User: The target is the carrier domain of nonribosomal peptide synthetase 4 from Gibberella zeae: RDKDQVYNKLSALWKQHLDVATTDLTYDGSFFEYGGDSIIAMAMVGDARDRDLPLTVADIFKNPSFGTLLNCLRDKS

The starting nanobody is: QVQLVESGGGMVQPGGSLRLSCAASGFTSDDNDNQWVRRAPGKGPEWVSYIDSDGDVIIYADSVKGRFTISRDNAKNTLYLQMNSLKPEDTALYYCARLDLGRYRSRLYWGQGTQVTVSS

The predicted pose of the binder on its target:
Amino acid sequence: RDKDQVYNKLSALWKQHLDVATTDLTYDGSFFEYGGDSIIAMAMVGDARDRDLPLTVADIFKNPSFGTLLNCLRDKS
Amino acid sequence: QVQLVESGGGMVQPGGSLRLSCAASGFTSDDNDNQWVRRAPGKGPEWVSYIDSDGDVIIYADSVKGRFTISRDNAKNTLYLQMNSLKPEDTALYYCARLDLGRYRSRLYWGQGTQVTVSS
Repeated sequence: RDKDQVYNKLSALWKQHLDVATTDLTYDGSFFEYGGDSIIAMAMVGDARDRDLPLTVADIFKNPSFGTLLNCLRDKS
Repeated sequence: QVQLVESGGGMVQPGGSLRLSCAASGFTSDDNDNQWVRRAPGKGPEWVSYIDSDGDVIIYADSVKGRFTISRDNAKNTLYLQMNSLKPEDTALYYCARLDLGRYRSRLYWGQGTQVTVSS
């Protein structure tokens, strides 16, 4: 896979589901600080699977920062 | 055709126990994740617990850790929540939510909810 493809998919999901401006996806940014919750997490996981991104709700809760979650997903691909 | 039906709610005194069930029917995929979510009066939805398709990953909200136990019986297509040491703040409408993980498409389904009331 393209090494930036995981970043592109995850950042798009963040922007679609969270209250995040396009300029402020920092690696330290937290899913929960951007207004995420378990309801949003389940919706985002569904959309991720449709985009062939192997995201789970557990991944989000264990890796709430954008950077740690991104690394988690890169390790799966 | 697909359906999620919660049951097992009721009134119980503080310190009591209840066991909730969520029976799934009409689903054709074996690959699904499940959650319990609750909505207390005057509040938004609050996640309670999560279990993956094989039961290998189980996560609880901090507010219920040590008191609630999520489990699943895949042969019966049923999700459970054992609730012990109940507190008045656990009073809520409890929903099961199912993320059905299809090969080409994933779908999120919700039940109608079962009421839990913890009051002396």

What is the site like?

Expert: It is mostly helical. Target Ile39, Met42, Val45, Gly46, Val57, Ala58 and Phe61 offer nonpolar surface, alongside polar Ser38 and charged Asp37, Arg49, Asp50 and Lys62. All structures and outcomes here are computed rather than measured, with binding judged from predicted interfaces. Nanobody numbering is sequential, and each mutant is compared with the template, the best design so far.

User: What do A97Y and L101F do together?

Expert: Predicted affinity is higher, and this mutant becomes the template. The starting nanobody has no reliable placement on the target. Now, in CDR3, Tyr97 rests against target Ile39 and Phe101 against target Val45 and Arg49. The larger rings plausibly supply two anchors, though neither swap can be credited separately.

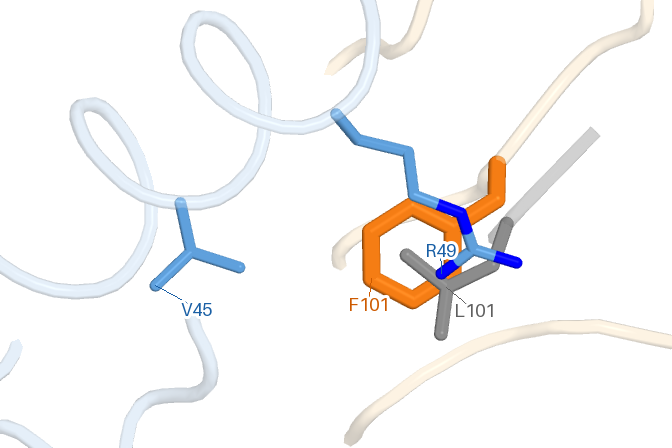
L101F beside target Val45 and Arg49, with the old side chain gray, the new one orange and target residues blue. Dashes in these pictures mark polar contacts in a single prediction; the description keeps to bonds found in a majority of the models.

User: How about S106M?

Expert: It comes out far behind in the prediction. In CDR3, Ser106 lies against target Gly46 and hydrogen-bonds to target Asp50, including through the backbone. With methionine, the binder cannot be placed confidently. Losing the small hydroxyl side chain may undo that close polar fit.

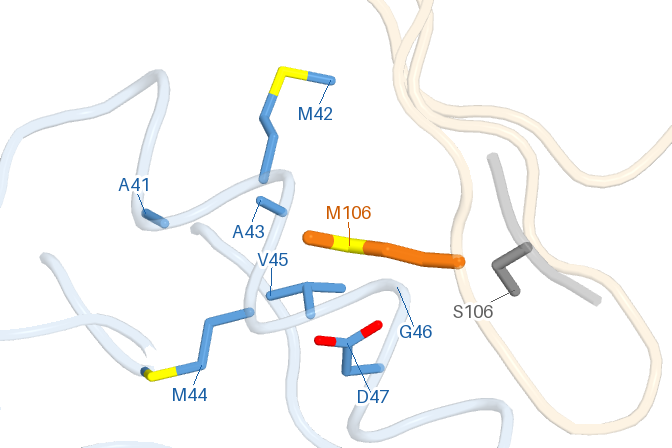
S106M overlaid on the template's pose, near target Met42, Val45 and Gly46.

User: And D31W with D33M, in CDR1?

Expert: The modelled interaction gets much weaker. Binder Asp31 forms a salt bridge with target Arg49, while Asp33 only grazes target Met42. The mutant trades both negative charges for hydrophobic bulk, and its pose is too uncertain to show which swap matters.

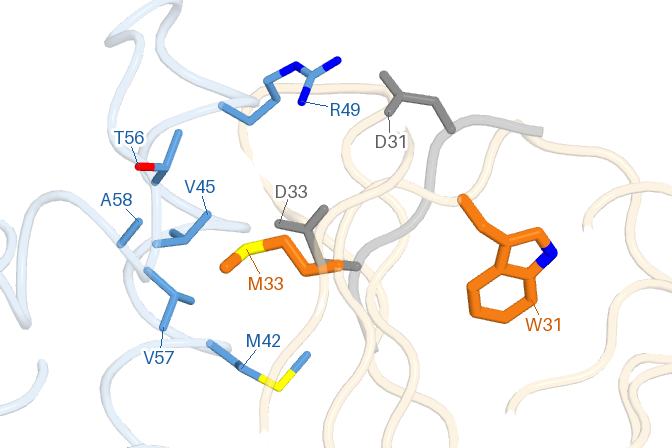
D31W and D33M overlaid on the template's pose, near target Met42, Arg49 and Val57.

User: What happens with D31K and S106Y?

Expert: Predicted affinity is about the same, so the template stays. Binder Lys31 gives up the salt bridge and finds no steady partner. Tyr106 lies against target Gly46 and Arg49, without serine's bonds to Asp50, and binder Phe101 loses its packing. In exchange, binder Tyr50 reaches target Met42, and binder Arg103 makes a backbone hydrogen bond to target Arg49. The gains seem to offset the losses, so neither Asp31 nor Ser106 is indispensable in every combination.

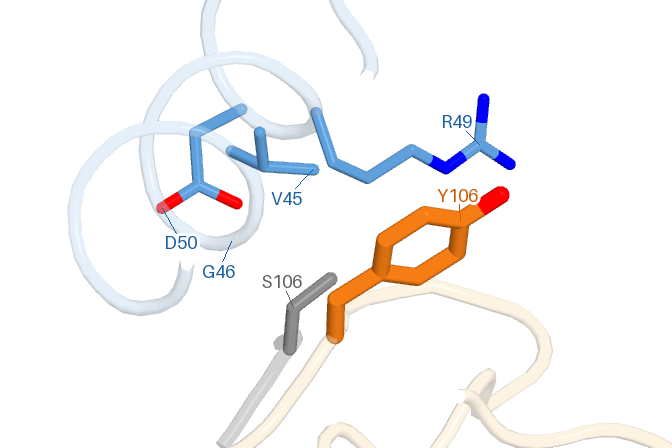
S106Y with target Val45, Gly46, Arg49 and Asp50.

User: What does Y97K do?

Expert: This swap lowers predicted affinity. The ring of Tyr97 covers target Ile39, whereas the lysine mutant has no dependable pose. A flexible, charged side chain is probably a poor partner for that hydrocarbon surface.

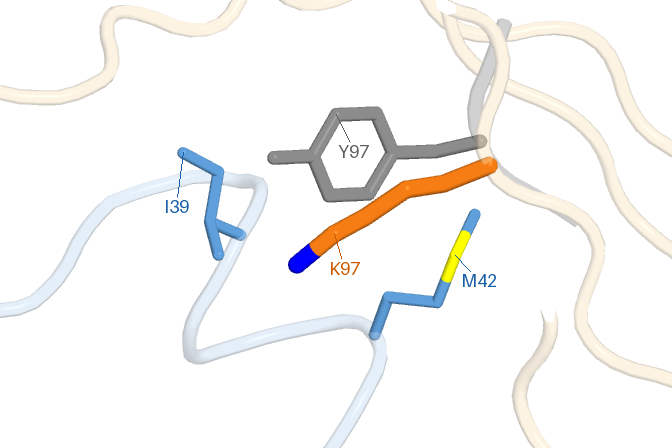
Y97K with target Ile39 and Met42.

User: How do Q35L and Y50F fare?

Expert: They come out ahead in the prediction, and both join the template. In CDR1, Gln35 hydrogen-bonds to target Ser38 and touches both it and Met42; Leu35 keeps the packing without the bond. In CDR2, Phe50 meets target Val57 just as tyrosine does. Both swaps remove polar groups, which may make this largely nonpolar patch easier to bury, but their separate effects are unknown.

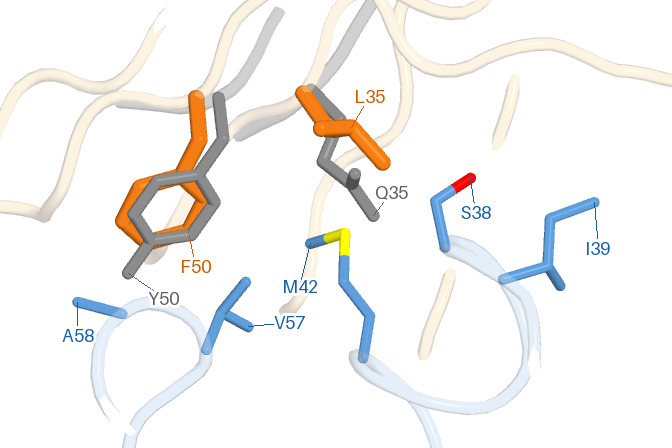
Q35L and Y50F with target Ser38, Met42 and Val57.

User: What about V57S with F101Q?

Expert: Predicted affinity is much lower. Binder Val57, in CDR2, only brushes target Ala58, while Phe101 leans on target Val45 and Arg49. With both made polar, no clear pose emerges, and lost hydrophobic contact is a likely cause.

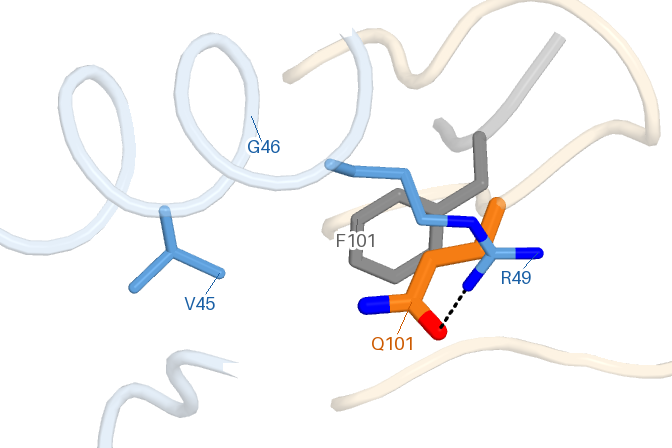
F101Q with target Val45, Gly46 and Arg49.

User: And if F101Q is paired with R98L?

Expert: The modelled interaction gets weaker. Binder position 98 hardly reaches target Met42 as either residue. Gln101 still touches target Arg49 and adds a hydrogen bond to it, but lacks phenylalanine's contact with Val45. Binder Ser106 also loses its bonds to target Asp50. The new bond apparently does not cover those costs.

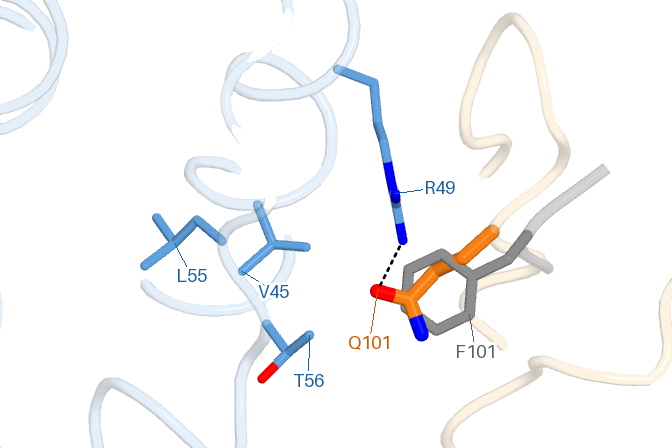
F101Q near target Val45 and Arg49, with the template overlaid on the mutant's pose.

User: What comes of I59P and Y97A?

Expert: The pair falls behind in the prediction. In the template, Ile59 of CDR2 contacts target Ala58 and Tyr97 contacts target Ile39; the mutant's placement is uncertain. Alanine may be too short to replace the ring, and proline may distort the local backbone.

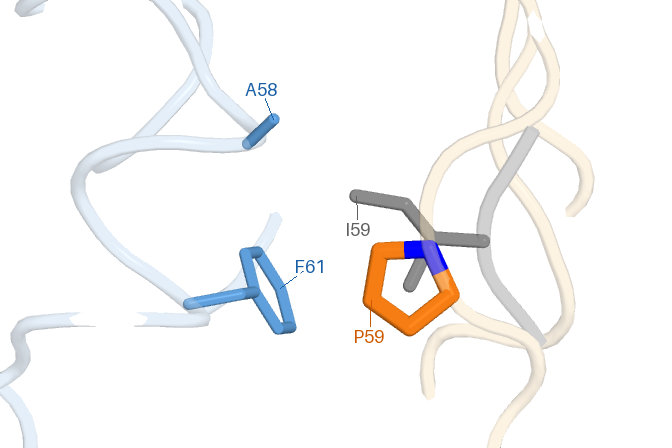
I59P overlaid on the template's pose, near target Ala58 and Phe61.

User: How about D33F with R105H?

Expert: Predicted affinity drops sharply, and the pose becomes unreliable. Binder Asp33 has only glancing contact with target Met42, as does Arg105 of CDR3 with target Asp50. Such slight contacts do not explain so large a loss.

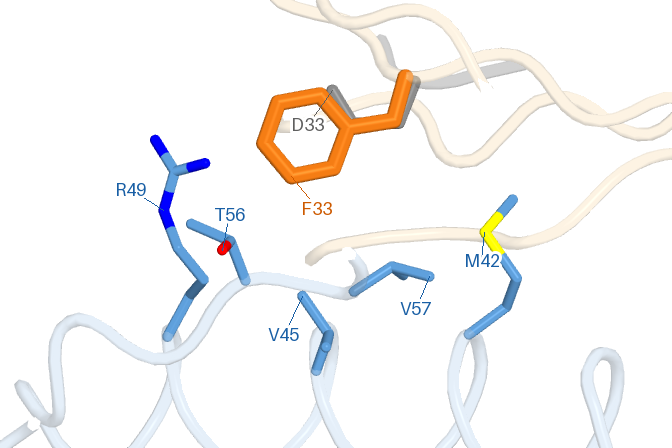
D33F with target Met42, Val45, Arg49 and Val57.

User: What do L99Y and L108M do?

Expert: They leave the modelled interaction far weaker, with no trustworthy pose. In CDR3, Leu99 fits against target Met42, Val45 and Gly46, and Leu108 also touches Met42. Tyrosine may be too large for leucine's place against the helix, although the methionine could contribute too.

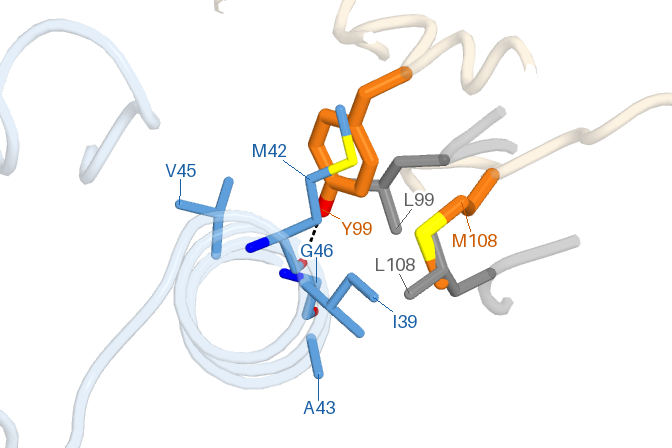
L99Y and L108M with target Met42, Val45 and Gly46.

User: And F101Y with S106F?

Expert: This mutant comes out behind in the prediction. Tyr101 keeps the contacts with target Val45 and Arg49, adds Thr56 and hydrogen-bonds to the backbone of target Val57. Phe106 covers target Val45, Gly46 and Arg49 but forfeits serine's bonds to Asp50. The pose also shifts: CDR2 gains contact with target Ala58, Phe61 and Lys62, while binder Trp47 leaves target Phe61 and binder Leu99 leaves target Val45 and Gly46. The new contacts appear to be worth less than those they displace.

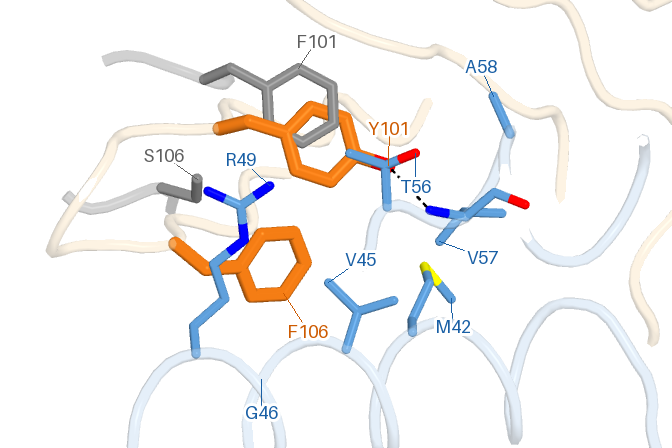
F101Y and S106F near target Val45, Arg49 and Val57, with the template overlaid on the mutant's pose.

User: What happens with D31N and L99I?

Expert: Predicted affinity is far lower, and the binder has no settled placement. Asparagine lacks the charge for Asp31's salt bridge to target Arg49. Isoleucine branches closer to the backbone than leucine and may fit target Met42, Val45 and Gly46 less well. Both swaps look conservative, yet either could be responsible.

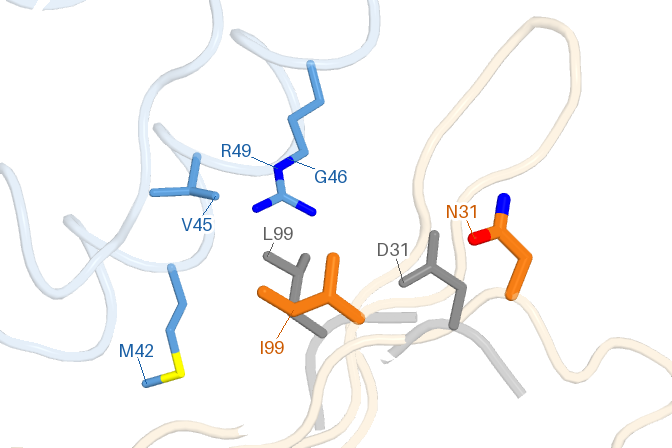
D31N and L99I with target Met42, Val45, Gly46 and Arg49.

User: How do Y97W and S106N fare?

Expert: The modelled interaction weakens. Trp97 touches target Ile39 as tyrosine does. Asn106 lies against target Gly46 and Arg49 and hydrogen-bonds to the backbone of Val45 instead of to Asp50, while binder Leu99 loses touch with Gly46. That rearrangement may be the cost, though the larger ring at 97 cannot be ruled out.

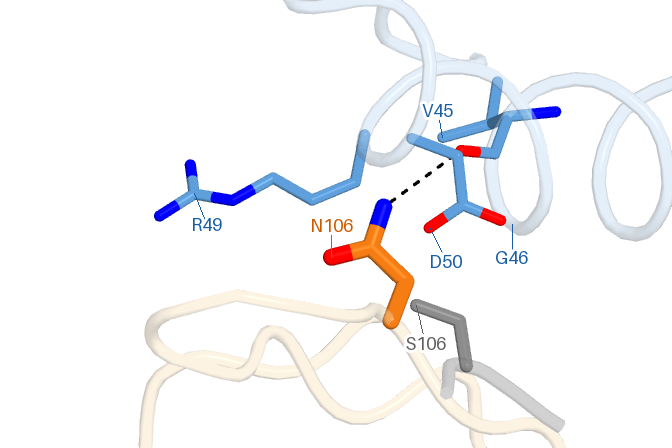
S106N with target Val45, Gly46, Arg49 and Asp50.

User: What about L99F with F101M?

Expert: The prediction puts it far behind. Binder Leu99 and Phe101 together cover the target helix from Met42 to Arg49, sharing Val45, and the mutant yields no convincing pose. Both replacements are hydrophobic, which suggests that shape matters here as well.

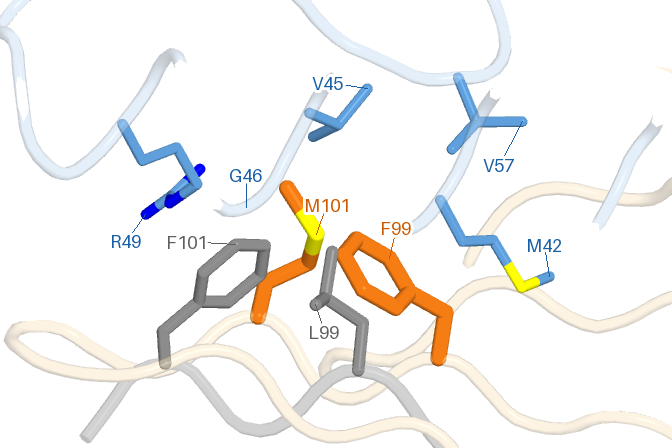
L99F and F101M with target Met42, Val45, Gly46 and Arg49.

User: What does V57F do?

Expert: The modelled interaction gets much stronger, and the swap enters the template. Where the binder's valine only skims target Ala58, Phe57 spreads across target Val57, Ala58, Phe61 and Lys62. Binder Trp47 also trades contact with target Phe61 for Asp37. As the sole swap, V57F earns the credit, probably because the ring buries surface that valine cannot reach.

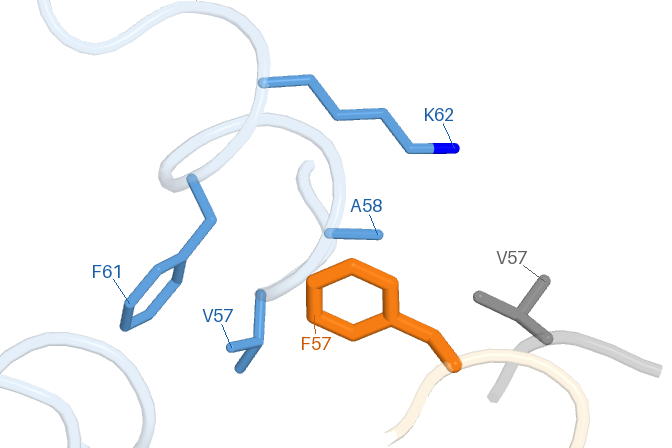
V57F with target Val57, Ala58, Phe61 and Lys62.

User: Which design ranks highest overall?

Expert: The one carrying Q35L, Y50F, V57F, A97Y and L101F. Its predicted affinity is far higher than the start's, though confidence in its interface is only moderate. Its sequence is: QVQLVESGGGMVQPGGSLRLSCAASGFTSDDNDNLWVRRAPGKGPEWVSFIDSDGDFIIYADSVKGRFTISRDNAKNTLYLQMNSLKPEDTALYYCYRLDFGRYRSRLYWGQGTQVTVSS

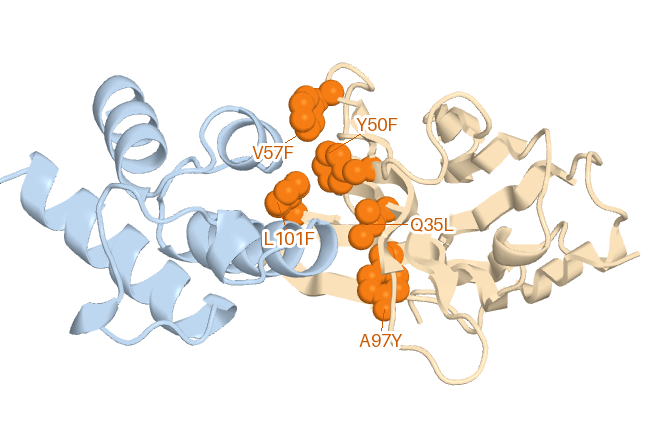
The whole final complex, with the target pale blue, the binder pale orange and side chains that differ from the start as orange spheres.

User: So what does this target want from a binder?

Expert: The predictions favor well-fitted hydrophobic coverage. Binder Phe57, Phe50 and Ile59 cover the target stretch from Val57 to Lys62, with the ring at 57 giving the clearest single gain. Binder Leu35 and framework Val37, Pro45 and Trp47 gather around target Ile39. Tyrosine is favored at binder 97, although its Ile39 contact is seen in earlier templates and is not among the final design's main ones. Along target Met42 to Arg49, the preferred pairing is leucine at binder 99 and phenylalanine at 101.

Polar contacts complete the modelled interface: an acid at binder 31 for target Arg49, and a small hydroxyl at 106 for target Asp50.

The predictions argue most directly against lysine at binder 97 and methionine at 106. They also discourage reshaping Leu99, making 101 polar or putting hydrophobic bulk at 33, though that evidence comes only from paired swaps.